# Nanobody substitutions against a Plasticicumulans Roadblock/LC7 domain-containing protein

Target: MSIVAELLAKPGVLAAGEYAFRGDRFSYKGQMSEEHARMASIMCRATTMGVCMQGRMAEITRSGTGLHKPRGWLLHGADYSICVVANVFCFMRNDKGTVNAVVKHMRQALADVNMDLV

Starting nanobody (both chains are numbered sequentially): QVQLQESGGGLVQAGGSLRLSCAASGNSYFIFEMGWYRQAPGKEREFVASIDYFGGTNYADSVKGRFTISRDNAKNTVYLQMNSLKPEDTAVYYCAVEALKGFVITDDDRYWGQGTQVTVSS

Modelled complex:
């Protein structure tokens, strides 16, 4: 089962997708139009690139920040959250336990993805 | 760095109660999960309870119905109310948190406290 399908099976997950590190393709499942999934993939990839660049600059400026090897990011709002690890995004409700389960699953499933390719 | 300050351990008679506290501090961190683990002498560290930022809780089967976890998000503090304590609950209790650096996920987002001794006499 793909990581996207595994995420979709979790209670509270609305959509998930996987995009190429080069940005030339994507796939998705869930409550999201193809147009929105394409835009999400582009925006998540750009945000991840920005996080990686900012983390490297922060570590150069002040060592010991722990930001030198980012894996992804979590943006949490009042009712919904989006988690990105490596080249995978997951859009979900803030139900009890959902964000925690998603973050843990994505970290474990994507632990071996080389972030240096980003 | 996330710093964890545990309190509330001690000696109590079987059937008694204790309340553990753990306050997390650190610059620009988001503490999305807080919890407790315990380790008895000669045994592996085992999960006790956890609570996420949105109120989702999990408990080990051995403590369900007796222990209650709660958190104060404004103070980044987690509490473990331990009721109906048994001698087998005797262990060092460790606070653990999963903390993001701002909104960034890294490989080293888990942080541990120093531990607090809980001893339940029969």
């Amino acid at each position: 089962m793909s990581i996207v399908a595994e995420l979709l099976a979790k209670p509270g997950v609305l959509a998930a997708g996987e995009y190429a590190f080069r940005g030339d393709r994507f796939s998705y499942k869930g409550q999201m139009s193809e147009e929105h999934a394409r835009m999400a993939s582009i925006m998540c990839r750009a945000t991840t690139m920005g996080v990686c660049m900012q983390g490297r600059m922060a570590e150069i400026t002040r060592s010991g920040t722990g930001l030198h090897k980012p894996r992804g990011w979590l943006l949490h709002g009042a009712d919904y959250s989006i988690c990105v690890v490596a080249n995978v995004f997951c859009f979900m409700r803030n139900d009890k336990g959902t964000v925690n389960a998603v973050v843990k699953h994505m970290r474990q499933a994507l632990a071996d993805v080389n972030m240096d390719l980003v | 760095q996330v710093q964890l300050q545990e309190s509330g351990g001690g000696l109590v008679q079987a059937g008694g109660s204790l309340r553990l506290s753990c306050a997390a501090s650190g610059n620009s961190y988001f503490i999305f999960e807080m919890g407790w683990y315990r380790q008895a002498p000669g045994k592996e560290r085992e999960f006790v309870a956890s609570i996420d930022y949105f109120g989702g809780t999990n408990y080990a089967d051995s403590v369900k119905g007796r222990f209650t976890i709660s958190r104060d998000n404004a103070k980044n503090t987690v509490y473990l109310q331990m009721n109906s304590l048994k001698p087998e609950d005797t262990a060092v209790y460790y606070c653990a948190v999963e903390a993001l650096k701002g909104f960034v996920i890294t490989d080293d987002d888990r942080y541990w406290g120093q531990g607090t001794q809980v001893t339940v006499s029969s």

All structures and outcomes here are computed, and none has been confirmed by experiment.

## The target's strand edge and nearby loops

The first mutant is Phe103Leu + Ile105Leu, in CDR3. Phe103 packs against the target's Val51 and Trp73, Ile105 against its Gly72, Trp73 and Arg107, and both form main-chain hydrogen bonds with the target strand from Arg71 to Leu74. The pair is predicted to be severely damaging. No reliable pose emerges; leucine keeps the hydrophobic character, so shape may be the difficulty.

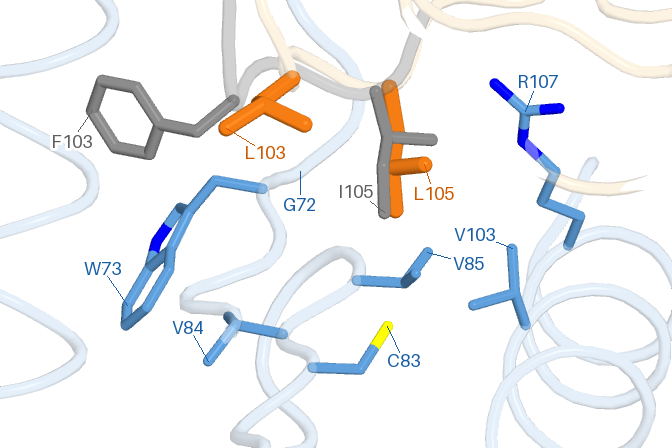
Phe103Leu + Ile105Leu near the target's Gly72, Trp73 and Val85, with old side chains gray, new ones orange and target residues blue. Each close-up shows one of several predicted models, with close polar atoms joined by dashes; the text goes by what most predictions agree on, which may be fewer bonds.

Phe54Ser + Gly56Arg alters CDR2, where Phe54 rests on the target's Asn94 and Val99 and Gly56 grazes its Lys96 and Gly97. The prediction is strongly damaging, with no dependable complex. Serine gives up the ring's packing, and arginine may bring unwelcome bulk and charge toward the target lysine.

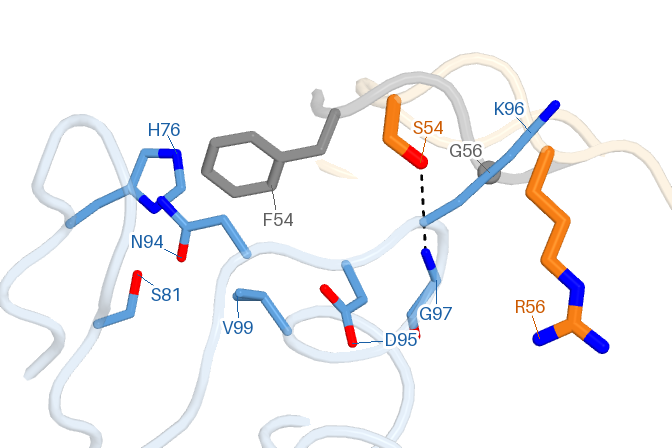
Phe54Ser + Gly56Arg beside the target's Asn94, Lys96, Gly97 and Val99.

In Gly55Asn + Asp109Glu, the CDR2 glycine only brushes the target's Lys96, while the CDR3 aspartate forms a salt bridge with its Arg107. Both changes together are predicted to be very damaging, and the binder's placement becomes uncertain. Charge is preserved, so glutamate's extra length or the loss of glycine's backbone freedom could be responsible.

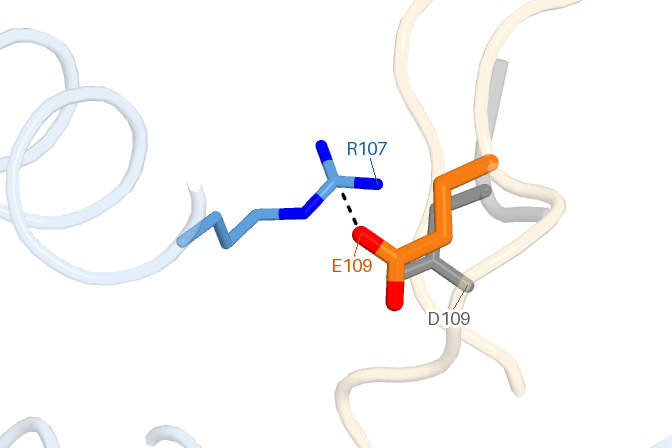
Asp109Glu beside the target's Arg107.

Gly56Ser + Asp107Leu replaces the glycine near the target's Lys96 and a CDR3 aspartate paired with its Arg71. This too is predicted to be highly damaging. No convincing pose remains, perhaps because leucine is a poor partner for a charged patch.

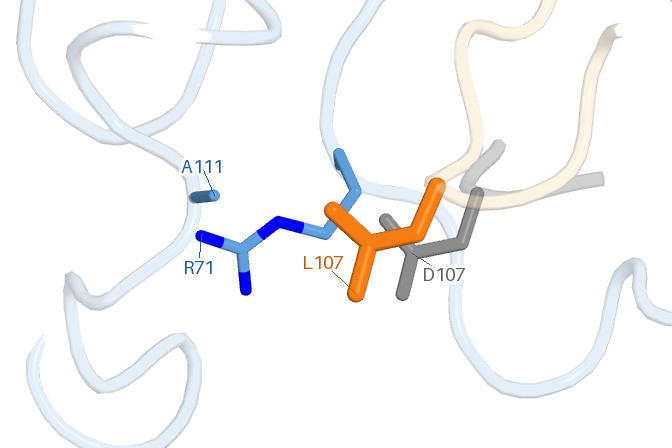
Asp107Leu with the target's Arg71 and Ala111.

## The target's helix and the binder loops

Phe32Gln + Lys101Arg changes a CDR1 ring lying on the target helix at Asn100 and Val103, and a CDR3 lysine touching the target's Leu67. The mutant is predicted to be tolerated, roughly level with the starting design, which remains the incumbent. Gln32 hydrogen-bonds to the target's Asn100 but leaves its Val103, and Arg101 still reaches its Leu67. The new bond may offset lost packing, including that of binder Val104 on target Leu67 and binder Ile105 on target Arg107.

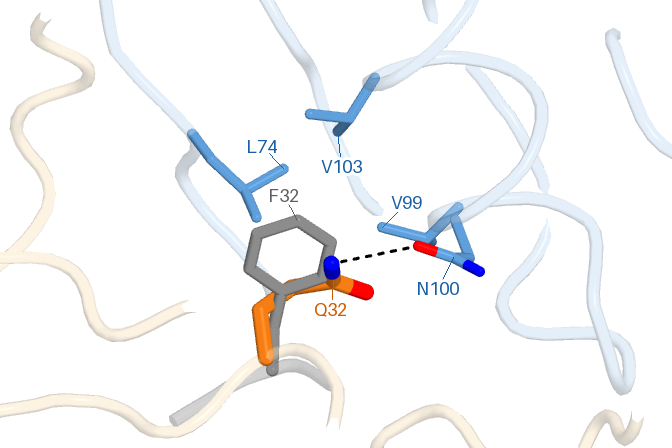
Phe32Gln among the target's Leu74, Val99, Asn100 and Val103.

Tyr53Leu + Lys101Asn takes a CDR2 tyrosine that skims the target's His76, along with the lysine on its Leu67. A heavily damaging effect is predicted, and the complex cannot be placed with confidence. Asparagine may be too short for the target loop, or the tyrosine may help shape CDR2.

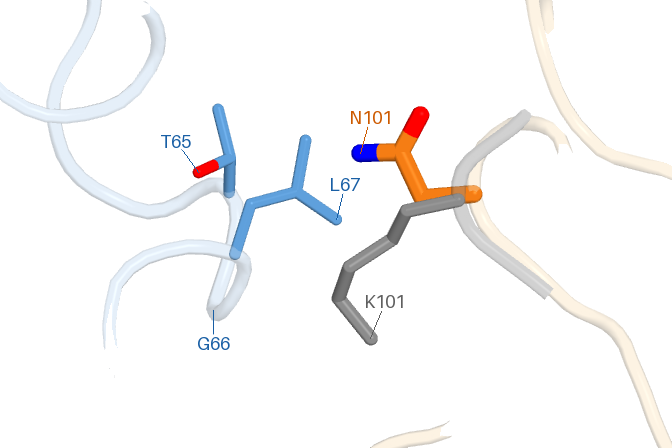
Lys101Asn by the target's Thr65, Gly66 and Leu67.

Phe54Gln + Glu98Ile removes the ring on the target's Asn94 and Val99 and a CDR3 salt bridge to its Arg107. It is predicted to be severely damaging. There is no trustworthy pose, but isoleucine cannot pair with arginine, and glutamine offers no flat packing face.

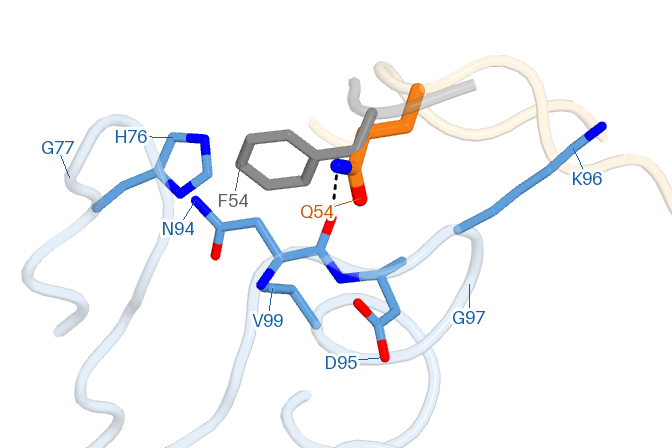
Phe54Gln near the target's Asn94, Lys96 and Val99.

Tyr53Gly + Phe103Val trims the binder's rings near the target's His76 and on its Val51 and Trp73. Again the prediction is strongly damaging, without a settled pose. Glycine might loosen CDR2, or branched valine might sit badly where CDR3 meets the strand.

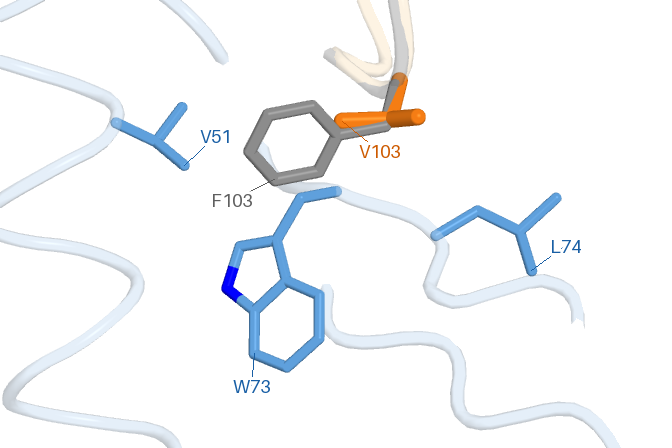
Phe103Val with the target's Val51, Trp73 and Leu74.

## Around the target's Asn94 and Leu74

Phe54Tyr + Phe103Gly adds a hydroxyl to the ring on the target's Asn94 and Val99 and removes the ring on its Val51 and Trp73. The combination is predicted to be advantageous, and it becomes the incumbent. Tyr54 keeps its packing and hydrogen-bonds to the target's Asn94. Gly103 retains the main-chain bond to the target's Leu74, while the binder's Ile105 trades contact with target Arg107 for target Val85. Glycine may let CDR3 settle against the sheet, although the gain cannot be assigned to either substitution alone.

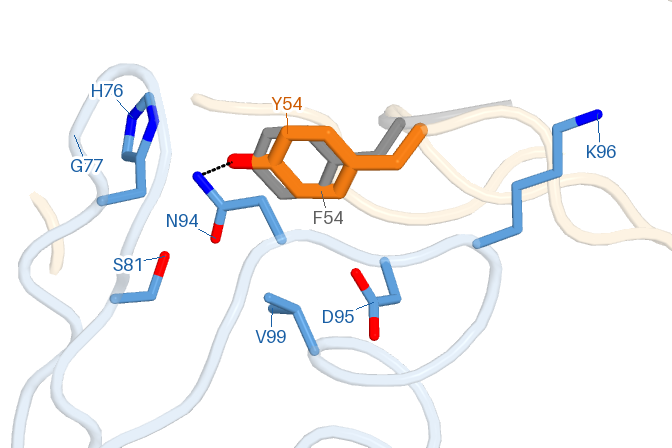
Phe54Tyr among the target's His76, Asn94, Lys96 and Val99.

Gly56Gln + Gly103Ala gives side chains to the glycine near the target's Lys96 and Gly97 and the one bonded to its Leu74. Relative to the new incumbent, this is predicted to be very damaging. Gln56 packs on the target's Lys96 and Gly97 and Ala103 keeps the backbone bond, but the binder's Ile105 shifts from target Val85 back to target Arg107. That reversal hints that the sheet contact matters, though strain in CDR2 is also possible.

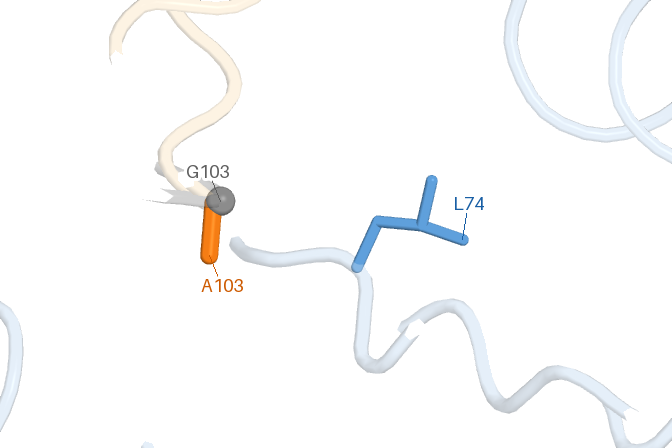
Gly103Ala beside the target's Leu74.

Tyr54Phe + Arg110Asp removes the hydroxyl bonded to the target's Asn94 and reverses a positive CDR3 charge close to its Lys104. The result is predicted to be highly damaging, with no credible pose. Relieving the repulsion looks helpful on paper, but the arginine may support the binder's own loop; the contacts do not settle this.

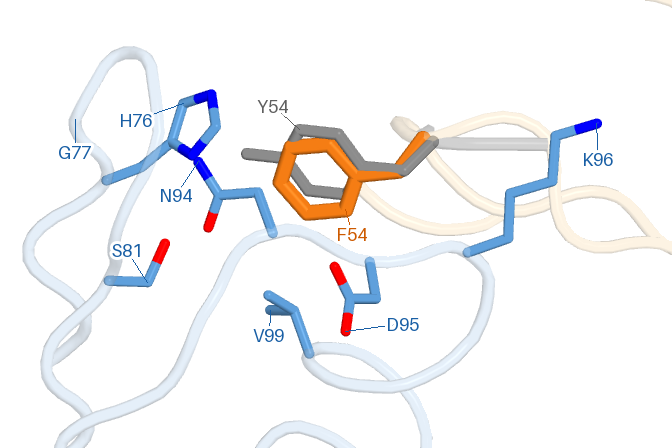
Tyr54Phe near the target's Asn94, Lys96 and Val99.

Tyr54Arg + Thr106Glu replaces the same tyrosine and a CDR3 threonine that touches the target's Lys69 and bonds through its backbone to the target's Arg107. Severely damaging is again the prediction, and the docking is uncertain. Arginine loses the ring and adds charge near the target's Lys96, while glutamate may disturb the strand pairing next to it.

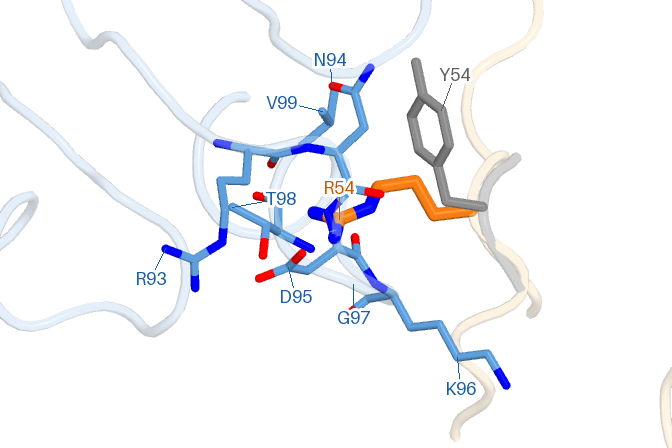
Tyr54Arg, laid onto the earlier design's pose, near the target's Arg93, Asn94, Lys96 and Val99.

Tyr54Phe + Leu100Trp drops the hydroxyl at the target's Asn94 and enlarges the CDR3 leucine on its Leu74. The mutant is predicted to be heavily damaging and yields no firm pose. Phenylalanine fits in the starting design, so crowding by tryptophan is a reasonable suspicion.

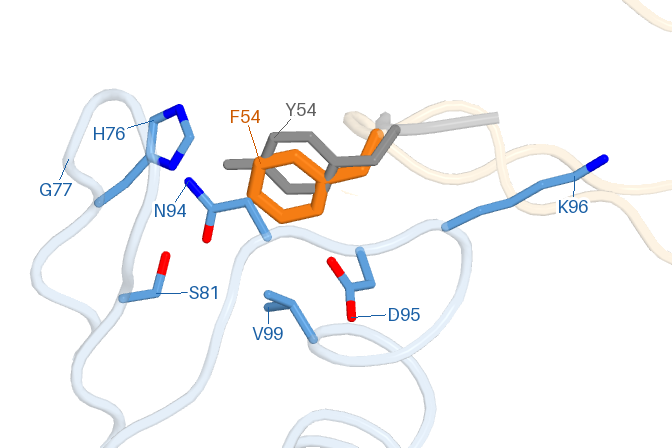
Tyr54Phe with the target's His76, Asn94 and Val99.

## CDR1 and the edges of the CDR3 site

Phe30Leu + Asp107Val changes the CDR1 ring on the target's Leu74 and His76 and the aspartate paired with its Arg71. These substitutions are predicted to be strongly damaging. Leu30 reaches only the target's His76, and Val107 packs on its Lys69 and Arg71 without a salt bridge. Reduced coverage of the strand and an uncharged group among basic residues could both contribute.

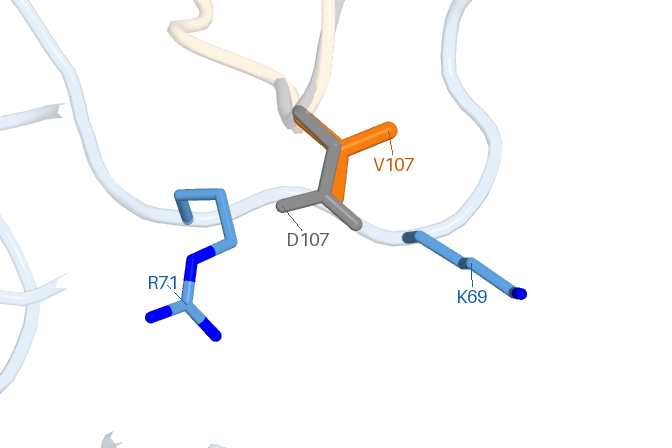
Asp107Val against the target's Lys69 and Arg71.

Phe30Gln + Asp107Trp revisits those positions, at the target's Leu74 and His76 and at its Arg71. A very damaging outcome is predicted, and no pose is well supported. Glutamine probably covers the target leucine poorly, and tryptophan supplies bulk without a countercharge.

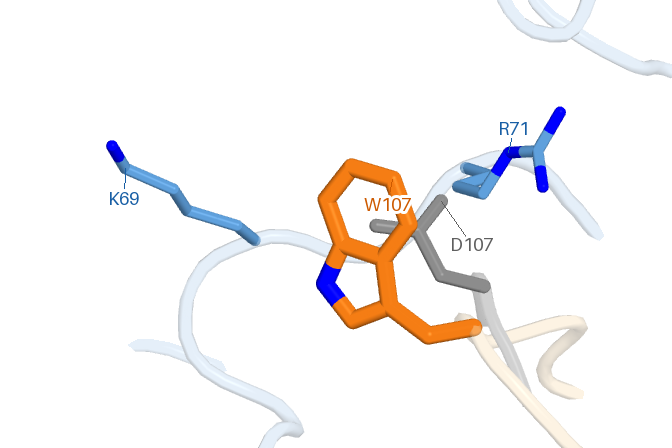
Asp107Trp near the target's Lys69 and Arg71.

Tyr54Phe + Lys101Arg removes the hydroxyl at the target's Asn94 and replaces a lysine that, in the incumbent, lies along the target's Thr65 to Leu67 and bonds to the Thr65 backbone. This is predicted to be damaging, though less so than the preceding mutants. Phe54 still packs but loses the hydrogen bond, and Arg101 has no stable target contact. Arginine was tolerated in an earlier pair, so any cost may depend on the lysine's closer fit here.

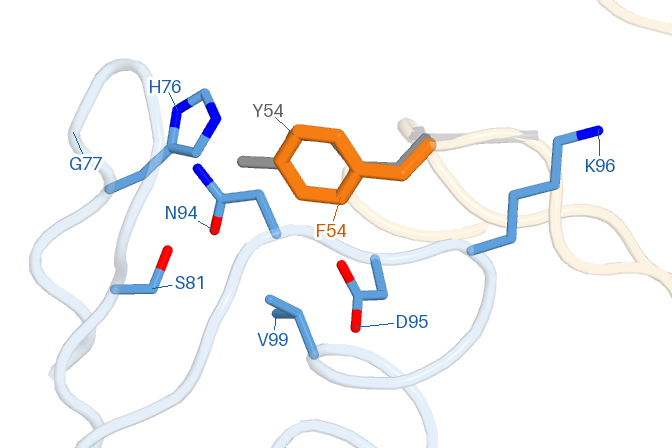
Tyr54Phe beside the target's Asn94, Asp95 and Val99.

Phe30Tyr + Phe32Leu alters the CDR1 rings on the target's Leu74 and His76 and on its Asn100 and Val103. Together they are predicted to be severely damaging. Tyr30 keeps its packing and adds a hydrogen bond to the target's His76, but Leu32 touches only its Val103. The binder's Tyr54 gains contact with target Lys96, and its Asp109 stops packing on target Arg107. A shift along the helix is possible, though these changes hardly explain so large a drop.

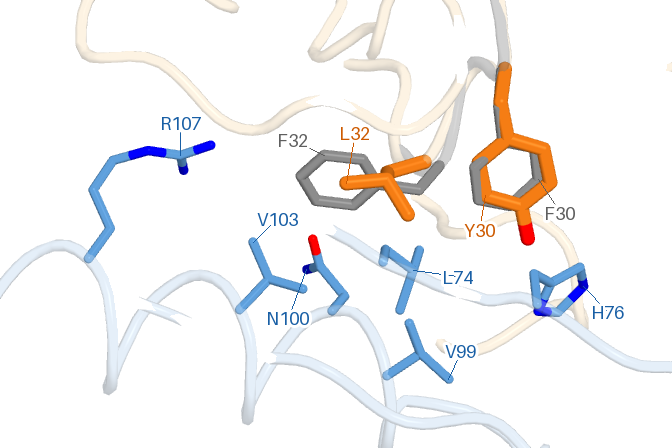
Phe30Tyr + Phe32Leu with the target's Leu74, His76, Asn100 and Val103.

Phe32Leu + Asp109Asn replaces the ring on the target's Asn100 and Val103 and neutralizes the aspartate paired with its Arg107. The pair is predicted to be advantageous and takes over as the incumbent. Leu32 now spans the target's Val99, Asn100 and Val103, and Asn109 hydrogen-bonds to its Arg107. The binder's Gln1 bonds to the backbone of target Gly64, and its Asp107 packs on target Lys69 while giving up the salt bridge to target Arg71. The hydrogen bond from binder Tyr54 to target Asn94 also disappears. Leucine may fit the helix better with Phe30 intact, but neither substitution is isolated.

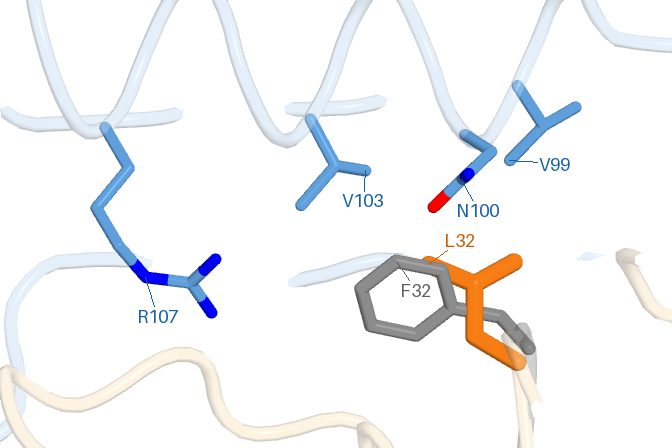
Phe32Leu against the target's Val99, Asn100 and Val103.

Glu33Ala + Leu100Ser removes a CDR1 glutamate that hydrogen-bonds to the target's Asn100 and pairs with its Lys104, plus the leucine on its Leu74. The prediction is highly damaging, with no reliable complex. Losing a polar anchor and a hydrophobic one at once probably leaves too little support.

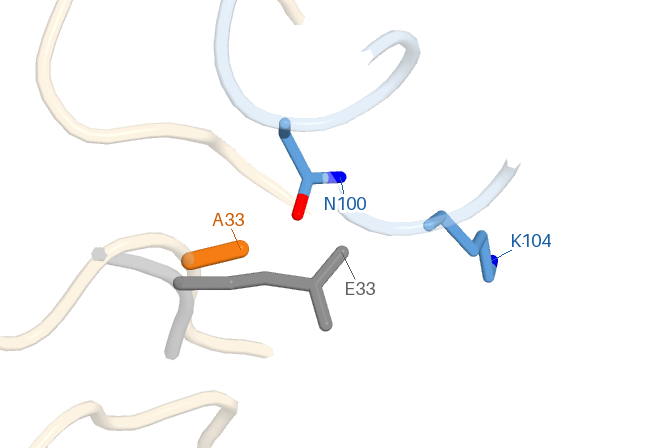
Glu33Ala near the target's Asn100 and Lys104.

## The whole interface

The best design carries Phe32Leu + Phe54Tyr + Phe103Gly + Asp109Asn. It has a confidently modelled interface and is predicted to be far better than the start.

Final nanobody: QVQLQESGGGLVQAGGSLRLSCAASGNSYFILEMGWYRQAPGKEREFVASIDYYGGTNYADSVKGRFTISRDNAKNTVYLQMNSLKPEDTAVYYCAVEALKGGVITDDNRYWGQGTQVTVSS

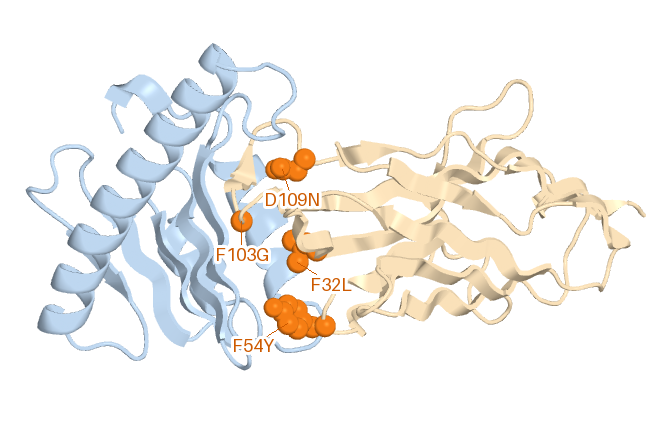
The final complex, with the target pale blue, the binder pale orange and side chains that differ from the start as orange spheres.

The predictions favor a CDR3 whose main chain pairs with the target's Arg71 to Leu74, with glycine at binder position 103 and Ile105 reaching the target's Val85. Hydrophobic side chains surround this pairing: the binder's Phe30 and Leu100 cover target Leu74, and its Val104 meets target Val51, Leu67 and Pro70. The binder's long Lys101 follows the target loop at Thr65.

Along the target helix, the favored arrangement has leucine at binder position 32 and an aromatic ring at 54, preferably tyrosine, although its hydrogen bond does not persist. Polar partners complete the site: binder Glu33 for target Asn100 and Lys104, binder Asp52 for the target Gly97 backbone, and binder Glu98 and Asn109 for target Arg107, where not every partner needs a charge.

The predictions disfavor mutants that replace the binder's Gly55 or Gly56, Phe30, Tyr53 or Leu100, remove the ring at 54 or the acids at 33 and 98, or put a hydrophobic residue at 107. Every substitution was tried in a pair, so these preferences for individual positions remain inferences.